The starting design is a 120-residue nanobody that sits against an NlpC/P60 family protein from Campylobacter, using mainly its CDR2 and CDR3 loops and a few framework residues. All structures and outcomes here are computed rather than measured, so each verdict on binding is a prediction from a modeled interface.

Target sequence: MRVADLIGTPFSELDCFALVRKCYEIERGIVIPPARSPHDRAKMVFSEFLAEISSNWHRVNRQKGVCVALRYDMAHPKIVTHFGYMIDENHLIHTTSQTGAIMENIKIYEKLVEGYYDYK

Starting nanobody: QLQLVESGGGLVQPGGSLRLSCEASGFTFTDLNAGWYRQAPGKQRELVAYIASDGVIYYADSVKGRFTISRDNAKNTVYLQMNSLRPEDTAIYYCAKFVRLRPGRYSEYWGKGTPVTVSS

Structure prediction before any mutation:
Amino acid sequence: MRVADLIGTPFSELDCFALVRKCYEIERGIVIPPARSPHDRAKMVFSEFLAEISSNWHRVNRQKGVCVALRYDMAHPKIVTHFGYMIDENHLIHTTSQTGAIMENIKIYEKLVEGYYDYK
Amino acid sequence: QLQLVESGGGLVQPGGSLRLSCEASGFTFTDLNAGWYRQAPGKQRELVAYIASDGVIYYADSVKGRFTISRDNAKNTVYLQMNSLRPEDTAIYYCAKFVRLRPGRYSEYWGKGTPVTVSS
Repeated sequence: MRVADLIGTPFSELDCFALVRKCYEIERGIVIPPARSPHDRAKMVFSEFLAEISSNWHRVNRQKGVCVALRYDMAHPKIVTHFGYMIDENHLIHTTSQTGAIMENIKIYEKLVEGYYDYK
Repeated sequence: QLQLVESGGGLVQPGGSLRLSCEASGFTFTDLNAGWYRQAPGKQRELVAYIASDGVIYYADSVKGRFTISRDNAKNTVYLQMNSLRPEDTAIYYCAKFVRLRPGRYSEYWGKGTPVTVSS
């Protein structure tokens, strides 16, 4: 199974972070634990996100095989509210409730990218 | 209102070929994310071929080398050329298009499906 095989998976089966975790498992053989506690996402700031998910996430440069974090919600522009997985240096796979999982060029989102993160 | 109409399905012998078409009507959109999916009886719908808005293409391993996705923006149509057909390719084939209205806001459109039967 390849990461691109997840294109078309409904959001109800894999939400945005669950999709990233699945991509790591498929492509890299890494099992990432789910977030420890879901809080009100509208109030979650990036530092709270890191505390919620693990000290094992590290900021990296844009590259294949890593998580991309996005300030995706226009109502909460300072909050990371969306995640994707870099299929290659230029493309992410990510999921939305309107489309399920799709592949897109990351340049569409370049102004919304908070950063790139890798799990060790 | 955007409508998708698939055509070109039917009954074909193993080793034969079919060309599926997915014509959109209503609005004219160019360079959309688009895909062909299939669902065999008793199985989940699976991605067959995907073309991103920037032209990058993905194929399922089961069809790579036999199927070709393409699009003709002048005709607002996406094609799936299916060669060397096998009984395992028997399914209802659906096209989908994903229109990005803005970051975080998408509309998805699906056709009603066109049946393909590969049988002696």

Numbering runs sequentially along each chain, without an antibody scheme. In CDR2, Tyr50 rests against the target's Ile7 and Met103, Asp54 hydrogen-bonds to its His91 and Asn105, and Tyr58 to its Arg2 and Asp5. In CDR3, Phe98 and Tyr106 cover the target's Thr99 and Ile102, while Arg100 leans on its Ile108. From the framework, Tyr37 and Leu47 meet the target's Gly8 and Ile7, and Asp61 forms a salt bridge with its Arg2.

Each design is built from and compared with the reference, meaning the best design so far, beginning with this one.

## Design 1: positions 50 and 58

What happens on changing tyrosine 50 to glycine and tyrosine 58 to phenylalanine in CDR2?

Result: Predicted binding is greatly reduced, and the nanobody cannot be placed reliably. Glycine has neither Tyr50's ring nor its means of hydrogen-bonding to the target's Met103 backbone. Phenylalanine lacks the hydroxyl that Tyr58 offers the target's Arg2 and Asp5. Either loss could be responsible.

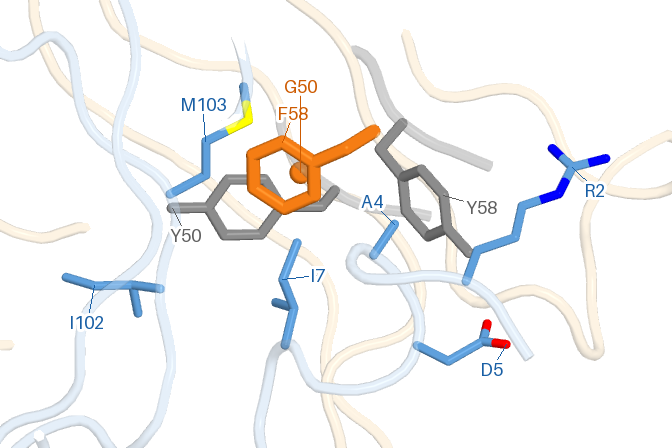
Tyrosine 50 to glycine and tyrosine 58 to phenylalanine, with old side chains gray, new ones orange, and target residues including Arg2, Asp5, Ile7 and Met103 blue. These views use one predicted model apiece and draw its polar contacts as dashes; the text goes by what most predictions agree on, which may be fewer bonds.

## Design 2: positions 59 and 103

How about tyrosine 59 to phenylalanine in CDR2, with proline 103 to alanine in CDR3?

Result: Computed binding goes down sharply, leaving no trustworthy pose. Tyr59 bonds to the target's Arg2 through its backbone, which phenylalanine shares, while Pro103 nestles against the target's Tyr109 and Leu112. Lost packing is plausible, but the two substitutions cannot be separated.

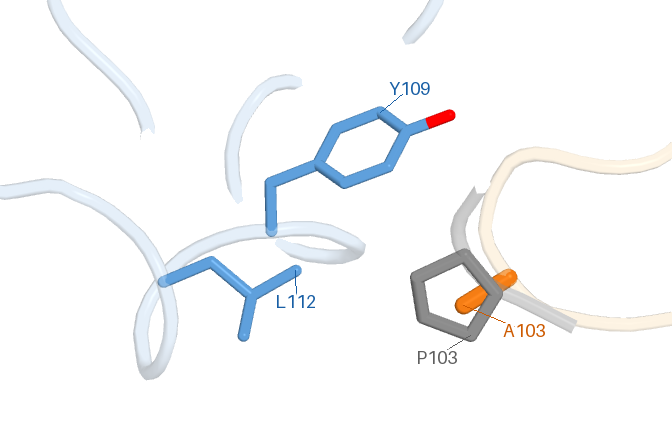
Proline 103 to alanine, beside target Tyr109 and Leu112.

## Design 3: position 104

What does glycine 104 to threonine do in CDR3?

Result: Predicted binding is improved, and this becomes the reference. Glycine makes a backbone hydrogen bond to the target's Tyr72. Threonine both bonds to that residue's backbone and packs against it, which apparently outweighs the binder's Pro103 easing away from target Tyr109.

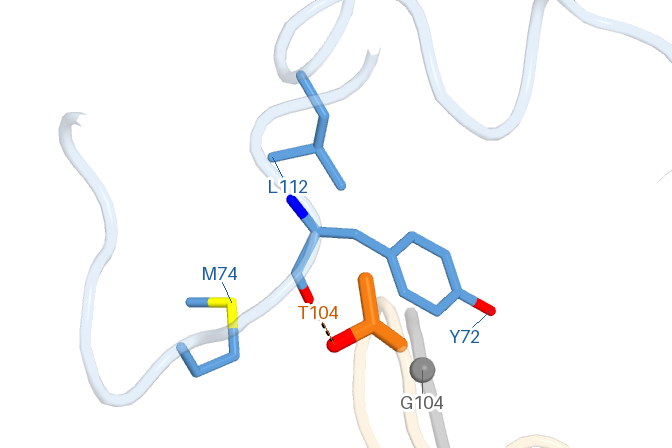
Glycine 104 to threonine, with target Tyr72, Met74 and Leu112.

## Design 4: positions 104 and 108

What follows from threonine 104 to glutamine and glutamate 108 to asparagine, both in CDR3?

Result: Predicted binding is about unchanged, so the reference stays. Gln104 keeps the bond to the target's Tyr72 backbone and extends its packing to target Met74 and Leu112. Asn108 bonds to the backbone of target Gln98, which glutamate only grazes. These added contacts bring no clear net gain.

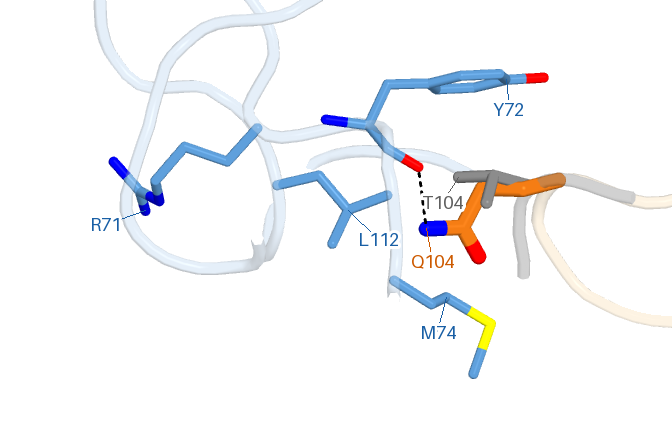
Threonine 104 to glutamine, among target Arg71, Tyr72, Met74 and Leu112.

## Design 5: position 50

How does CDR2 respond to tyrosine 50 to phenylalanine?

Result: The substitution is computed to be strongly unfavorable, and no dependable pose emerges. Tyr50 lies against the target's Ile7, Ile102 and Met103 and bonds to the Met103 backbone. Phenylalanine removes only the hydroxyl, suggesting that this hydrogen bond anchors the ring.

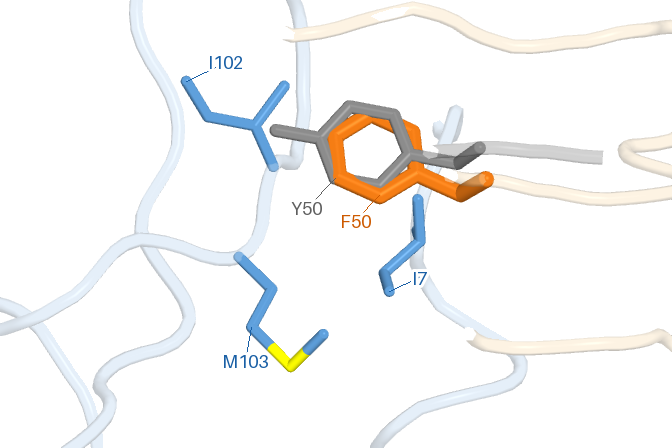
Tyrosine 50 to phenylalanine, near target Ile7, Ile102 and Met103.

## Design 6: position 52

What is the effect of alanine 52 to leucine in CDR2?

Result: Computed binding falls steeply. Alanine just brushes the target's Met103, whereas leucine presses against it and neighboring Glu104. The binder's Asn33 and Tyr58 also gain contacts with Met103, but its Tyr50 loses the hydrogen bond there. The extra bulk probably disturbs an interaction worth more than those it adds.

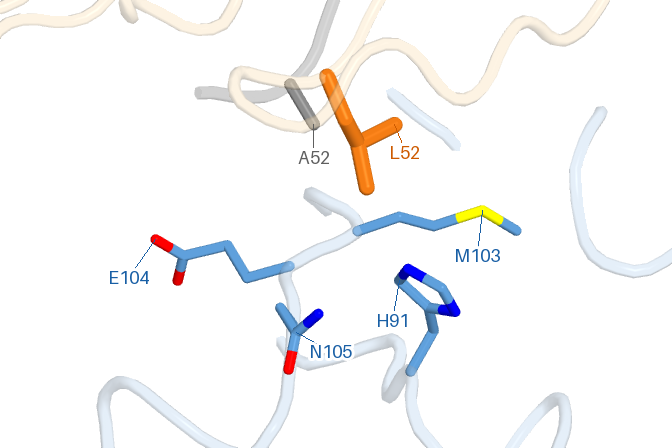
Alanine 52 to leucine, with target His91, Met103, Glu104 and Asn105.

## Design 7: positions 50 and 58

What about tyrosine 50 to valine together with tyrosine 58 to tryptophan?

Result: Predicted binding is much reduced, and the nanobody's placement is uncertain. Valine cannot reproduce Tyr50's bond to the target's Met103 backbone. Tryptophan puts a larger ring where Tyr58 fits against the target's Ala4, Asp5 and Ile7, though its share of the loss is unknown.

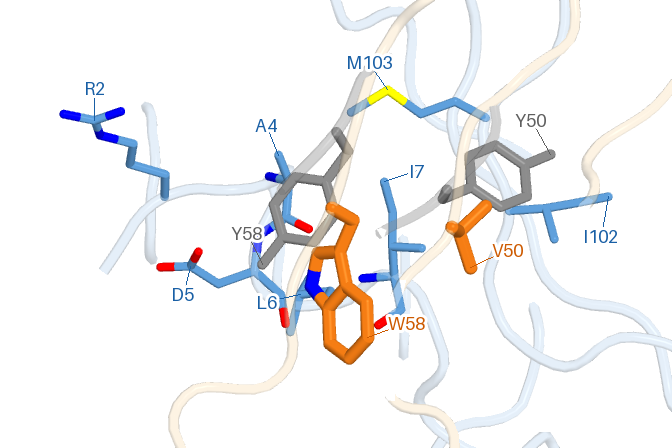
Tyrosine 50 to valine and tyrosine 58 to tryptophan, near target Ala4, Asp5, Ile7 and Met103.

## Design 8: position 33

In CDR1, what comes of asparagine 33 to tyrosine?

Result: This is computed to be highly unfavorable, with no convincing arrangement of the complex. In the reference, Asn33 hydrogen-bonds to the target's Glu104. A compact amide suits that carboxylate, and the much larger tyrosine may not fit the same space.

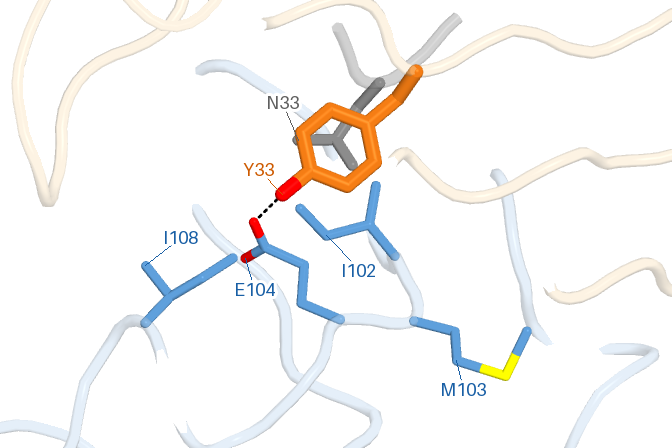
Asparagine 33 to tyrosine, with target Ile102, Met103, Glu104 and Ile108.

## Design 9: position 104

How does threonine 104 to isoleucine fare in CDR3?

Result: Computed binding goes far down. Isoleucine still touches the target's Tyr72 and also reaches its Met74, but the hydrogen bond to the Tyr72 backbone disappears. Both side chains branch at the same carbon, so threonine's hydroxyl is the likely difference.

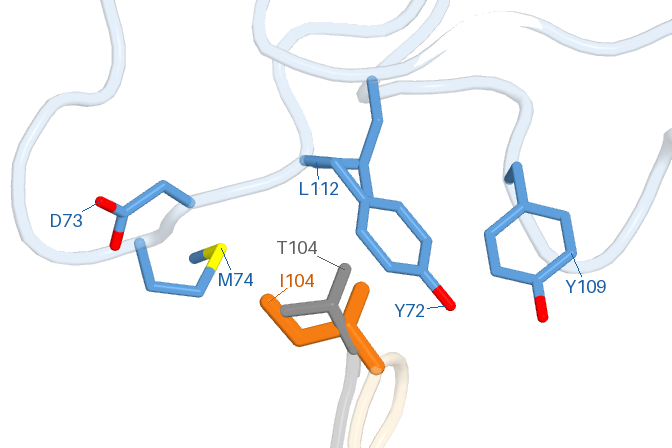
Threonine 104 to isoleucine, beside target Tyr72, Met74 and Leu112.

## Design 10: position 100

What happens with arginine 100 to methionine in CDR3?

Result: Predicted binding is severely reduced, and the model cannot settle on a pose. Arg100 lies along the target's Ile108, a nonpolar contact that methionine could in principle supply. That contact does not explain the drop, which hints that arginine's charged tip matters.

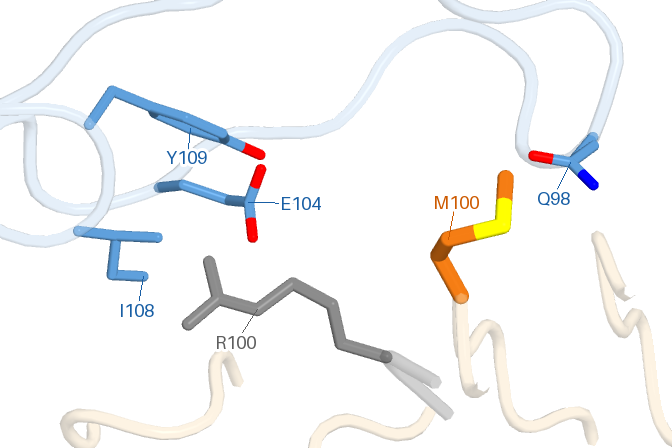
Arginine 100 to methionine, laid onto the earlier design's pose, with target Gln98, Glu104, Ile108 and Tyr109.

## Design 11: position 50

What does tyrosine 50 to threonine do in CDR2?

Result: Computed binding drops heavily, without a reliable pose to inspect. Threonine has a hydroxyl, but is probably too short to reach the target's Met103 backbone or cover its Ile7 and Ile102 as tyrosine does.

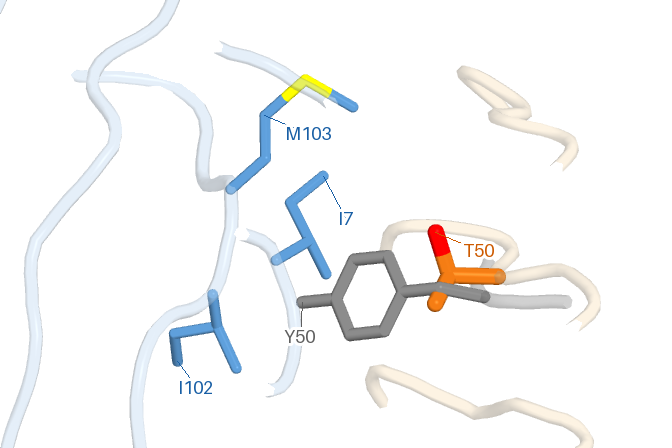
Tyrosine 50 to threonine, near target Ile7, Ile102 and Met103.

## Design 12: position 108

How about glutamate 108 to threonine, toward the end of CDR3?

Result: Computed binding goes up, and Thr108 joins Thr104 in the reference. Glutamate hardly meets the target's Gln98, while threonine hydrogen-bonds to its backbone. That bond may help, but asparagine also makes it in design 4, alongside another substitution and without a gain, so threonine's shape may count too.

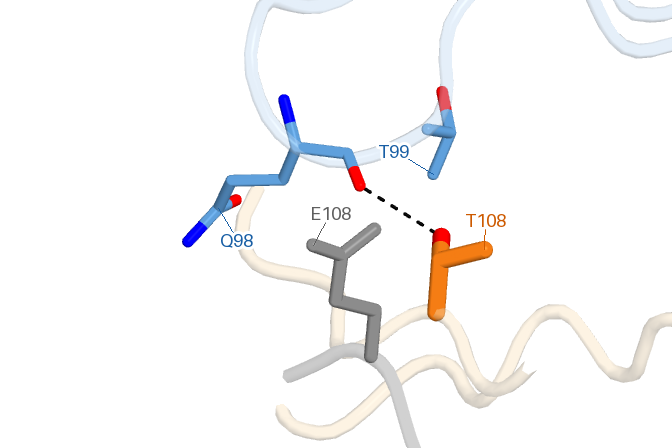
Glutamate 108 to threonine, beside target Gln98 and Thr99.

## Design 13: position 100

What is the effect of arginine 100 to glutamine?

Result: Predicted binding is reduced. Where arginine packs against the target's Ile108, the shorter, neutral glutamine only skims it and neighboring Tyr109. The binder's Tyr58 gains contact with target Ile7, but this seemingly cannot offset the lost reach or charge.

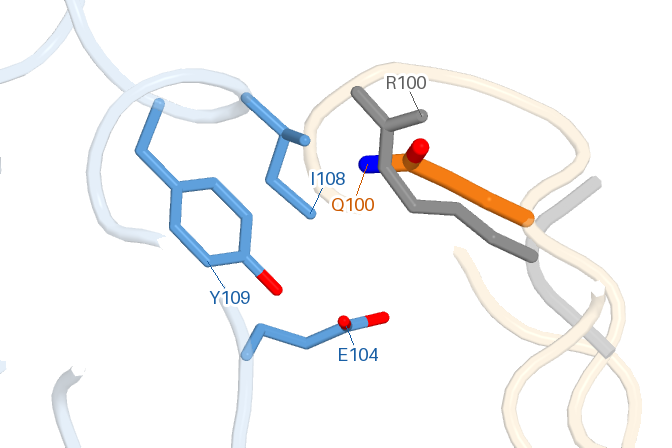
Arginine 100 to glutamine, with target Glu104, Ile108 and Tyr109.

## Design 14: positions 57 and 98

What follows from isoleucine 57 to threonine in CDR2 and phenylalanine 98 to tyrosine in CDR3?

Result: The pair is computed to be favorable, and both enter the reference. Position 57 has no consistent target contact before or after, and Tyr98 covers the target's Thr99 and Ile102 as phenylalanine does. The binder's Tyr58 gains packing against target Asp5 and Ile7, so the benefit may be indirect. Neither substitution can be credited alone.

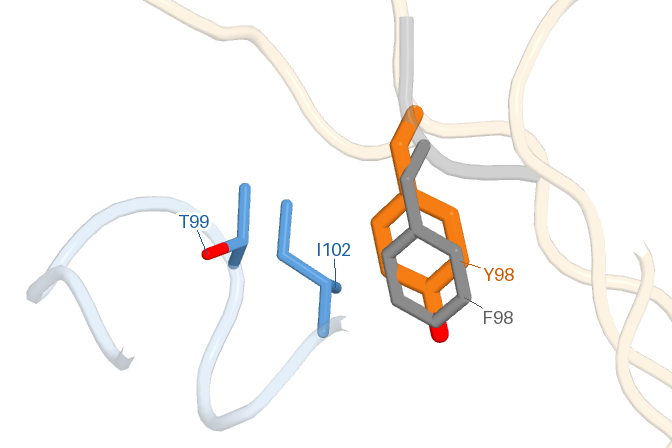
Phenylalanine 98 to tyrosine, beside target Thr99 and Ile102.

## Design 15: positions 56 and 106

What comes of valine 56 to phenylalanine in CDR2 with tyrosine 106 to leucine in CDR3?

Result: Predicted binding holds roughly level, and neither is kept. Phe56 adds the target's His91 to valine's contact with target Met103. Leu106 gives up tyrosine's close packing and its hydrogen bonds to target Glu104 and Tyr109. The binder's Arg100 leaves target Ile108 for those two partners, forming a salt bridge and a hydrogen bond that may compensate.

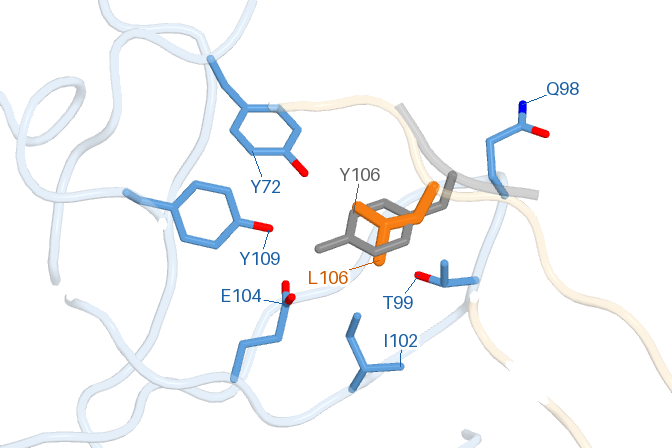
Tyrosine 106 to leucine, among target Thr99, Ile102, Glu104 and Tyr109.

## Design 16: positions 58 and 103

How do tyrosine 58 to leucine in CDR2 and proline 103 to isoleucine in CDR3 fare together?

Result: Computed binding is essentially unchanged, so the reference stands. Leu58 loses the hydrogen bonds to the target's Arg2 and Asp5 but sits against its Ala4, Ile7 and Met103. Ile103 packs against target Ile108, Tyr109 and Leu112, a patch proline now scarcely reaches. The binder's Arg100 again engages target Glu104 and Tyr109, while its Tyr59 lets go of Arg2. Gains and losses may cancel.

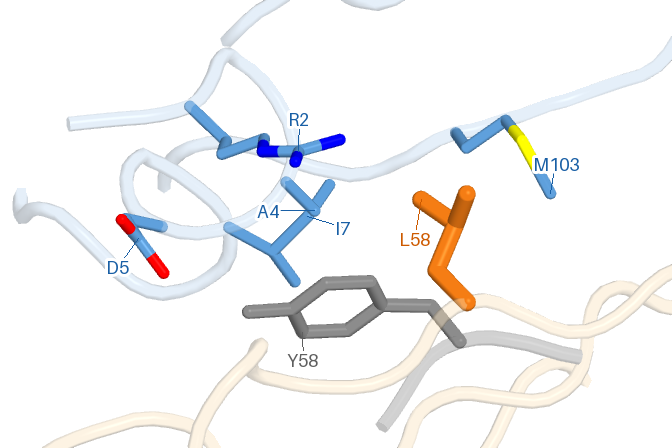
Tyrosine 58 to leucine, with target Arg2, Ala4, Asp5, Ile7 and Met103.

## Design 17: position 100

What happens on changing arginine 100 to tryptophan?

Result: Predicted binding is sharply reduced. Tryptophan keeps contact with the target's Ile108, but the binder's Thr104 loses its bond to target Tyr72, and its Asp61 approaches the like-charged target Asp5. These shifts and the missing positive charge seem to outweigh new contacts from the binder's Ala52 and Ser53.

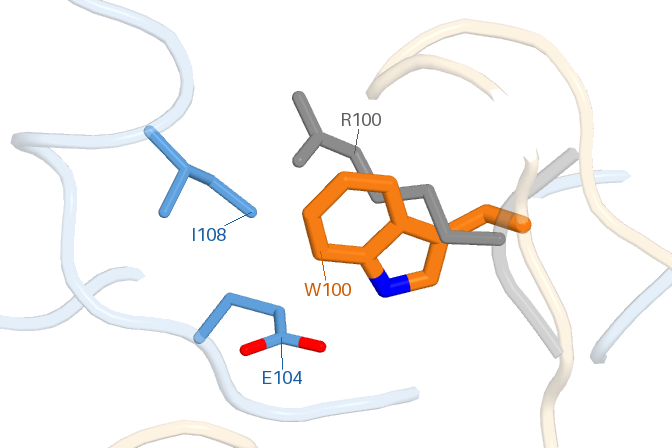
Arginine 100 to tryptophan, near target Glu104 and Ile108.

## What the predictions favor

The best overall is design 14, with predicted binding far above the start and a confidently modeled interface. It carries isoleucine 57 to threonine, phenylalanine 98 to tyrosine, glycine 104 to threonine and glutamate 108 to threonine.

Final nanobody: QLQLVESGGGLVQPGGSLRLSCEASGFTFTDLNAGWYRQAPGKQRELVAYIASDGVTYYADSVKGRFTISRDNAKNTVYLQMNSLRPEDTAIYYCAKYVRLRPTRYSTYWGKGTPVTVSS

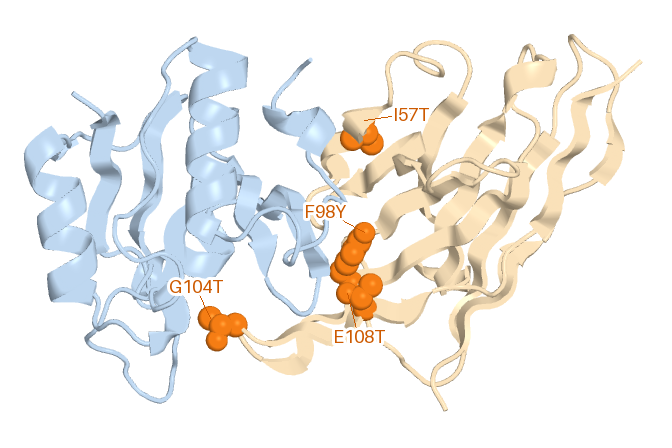
The whole final complex, with the target pale blue, the binder pale orange and side chains that differ from the start as orange spheres.

The predictions favor a binder that hydrogen-bonds to this target's backbone while covering the nonpolar surface nearby. Position 50 calls for tyrosine, with its ring against the target's Ile7, Ile102 and Met103 and its hydroxyl within reach of the Met103 backbone. Positions 104 and 108 favor neutral, polar side chains such as threonine, bonding to the backbones of target Tyr72 and Gln98. Position 100 prefers arginine to every replacement tried, perhaps because it offers both length beside the target's Ile108 and positive charge near its Glu104.

Around that core, the favored design keeps Asn33 and Asp54 as polar partners and an aromatic ring at 98 over the target's Thr99 and Ile102. Binder positions 56, 58, 103 and 106 accept some other sizable hydrophobic side chains, though only in pairs tested together and with no predicted gain. The changes to avoid are removing the ring or hydroxyl at 50, adding bulk at 33 or 52, putting a purely hydrophobic side chain at 104, and trading away the arginine at 100.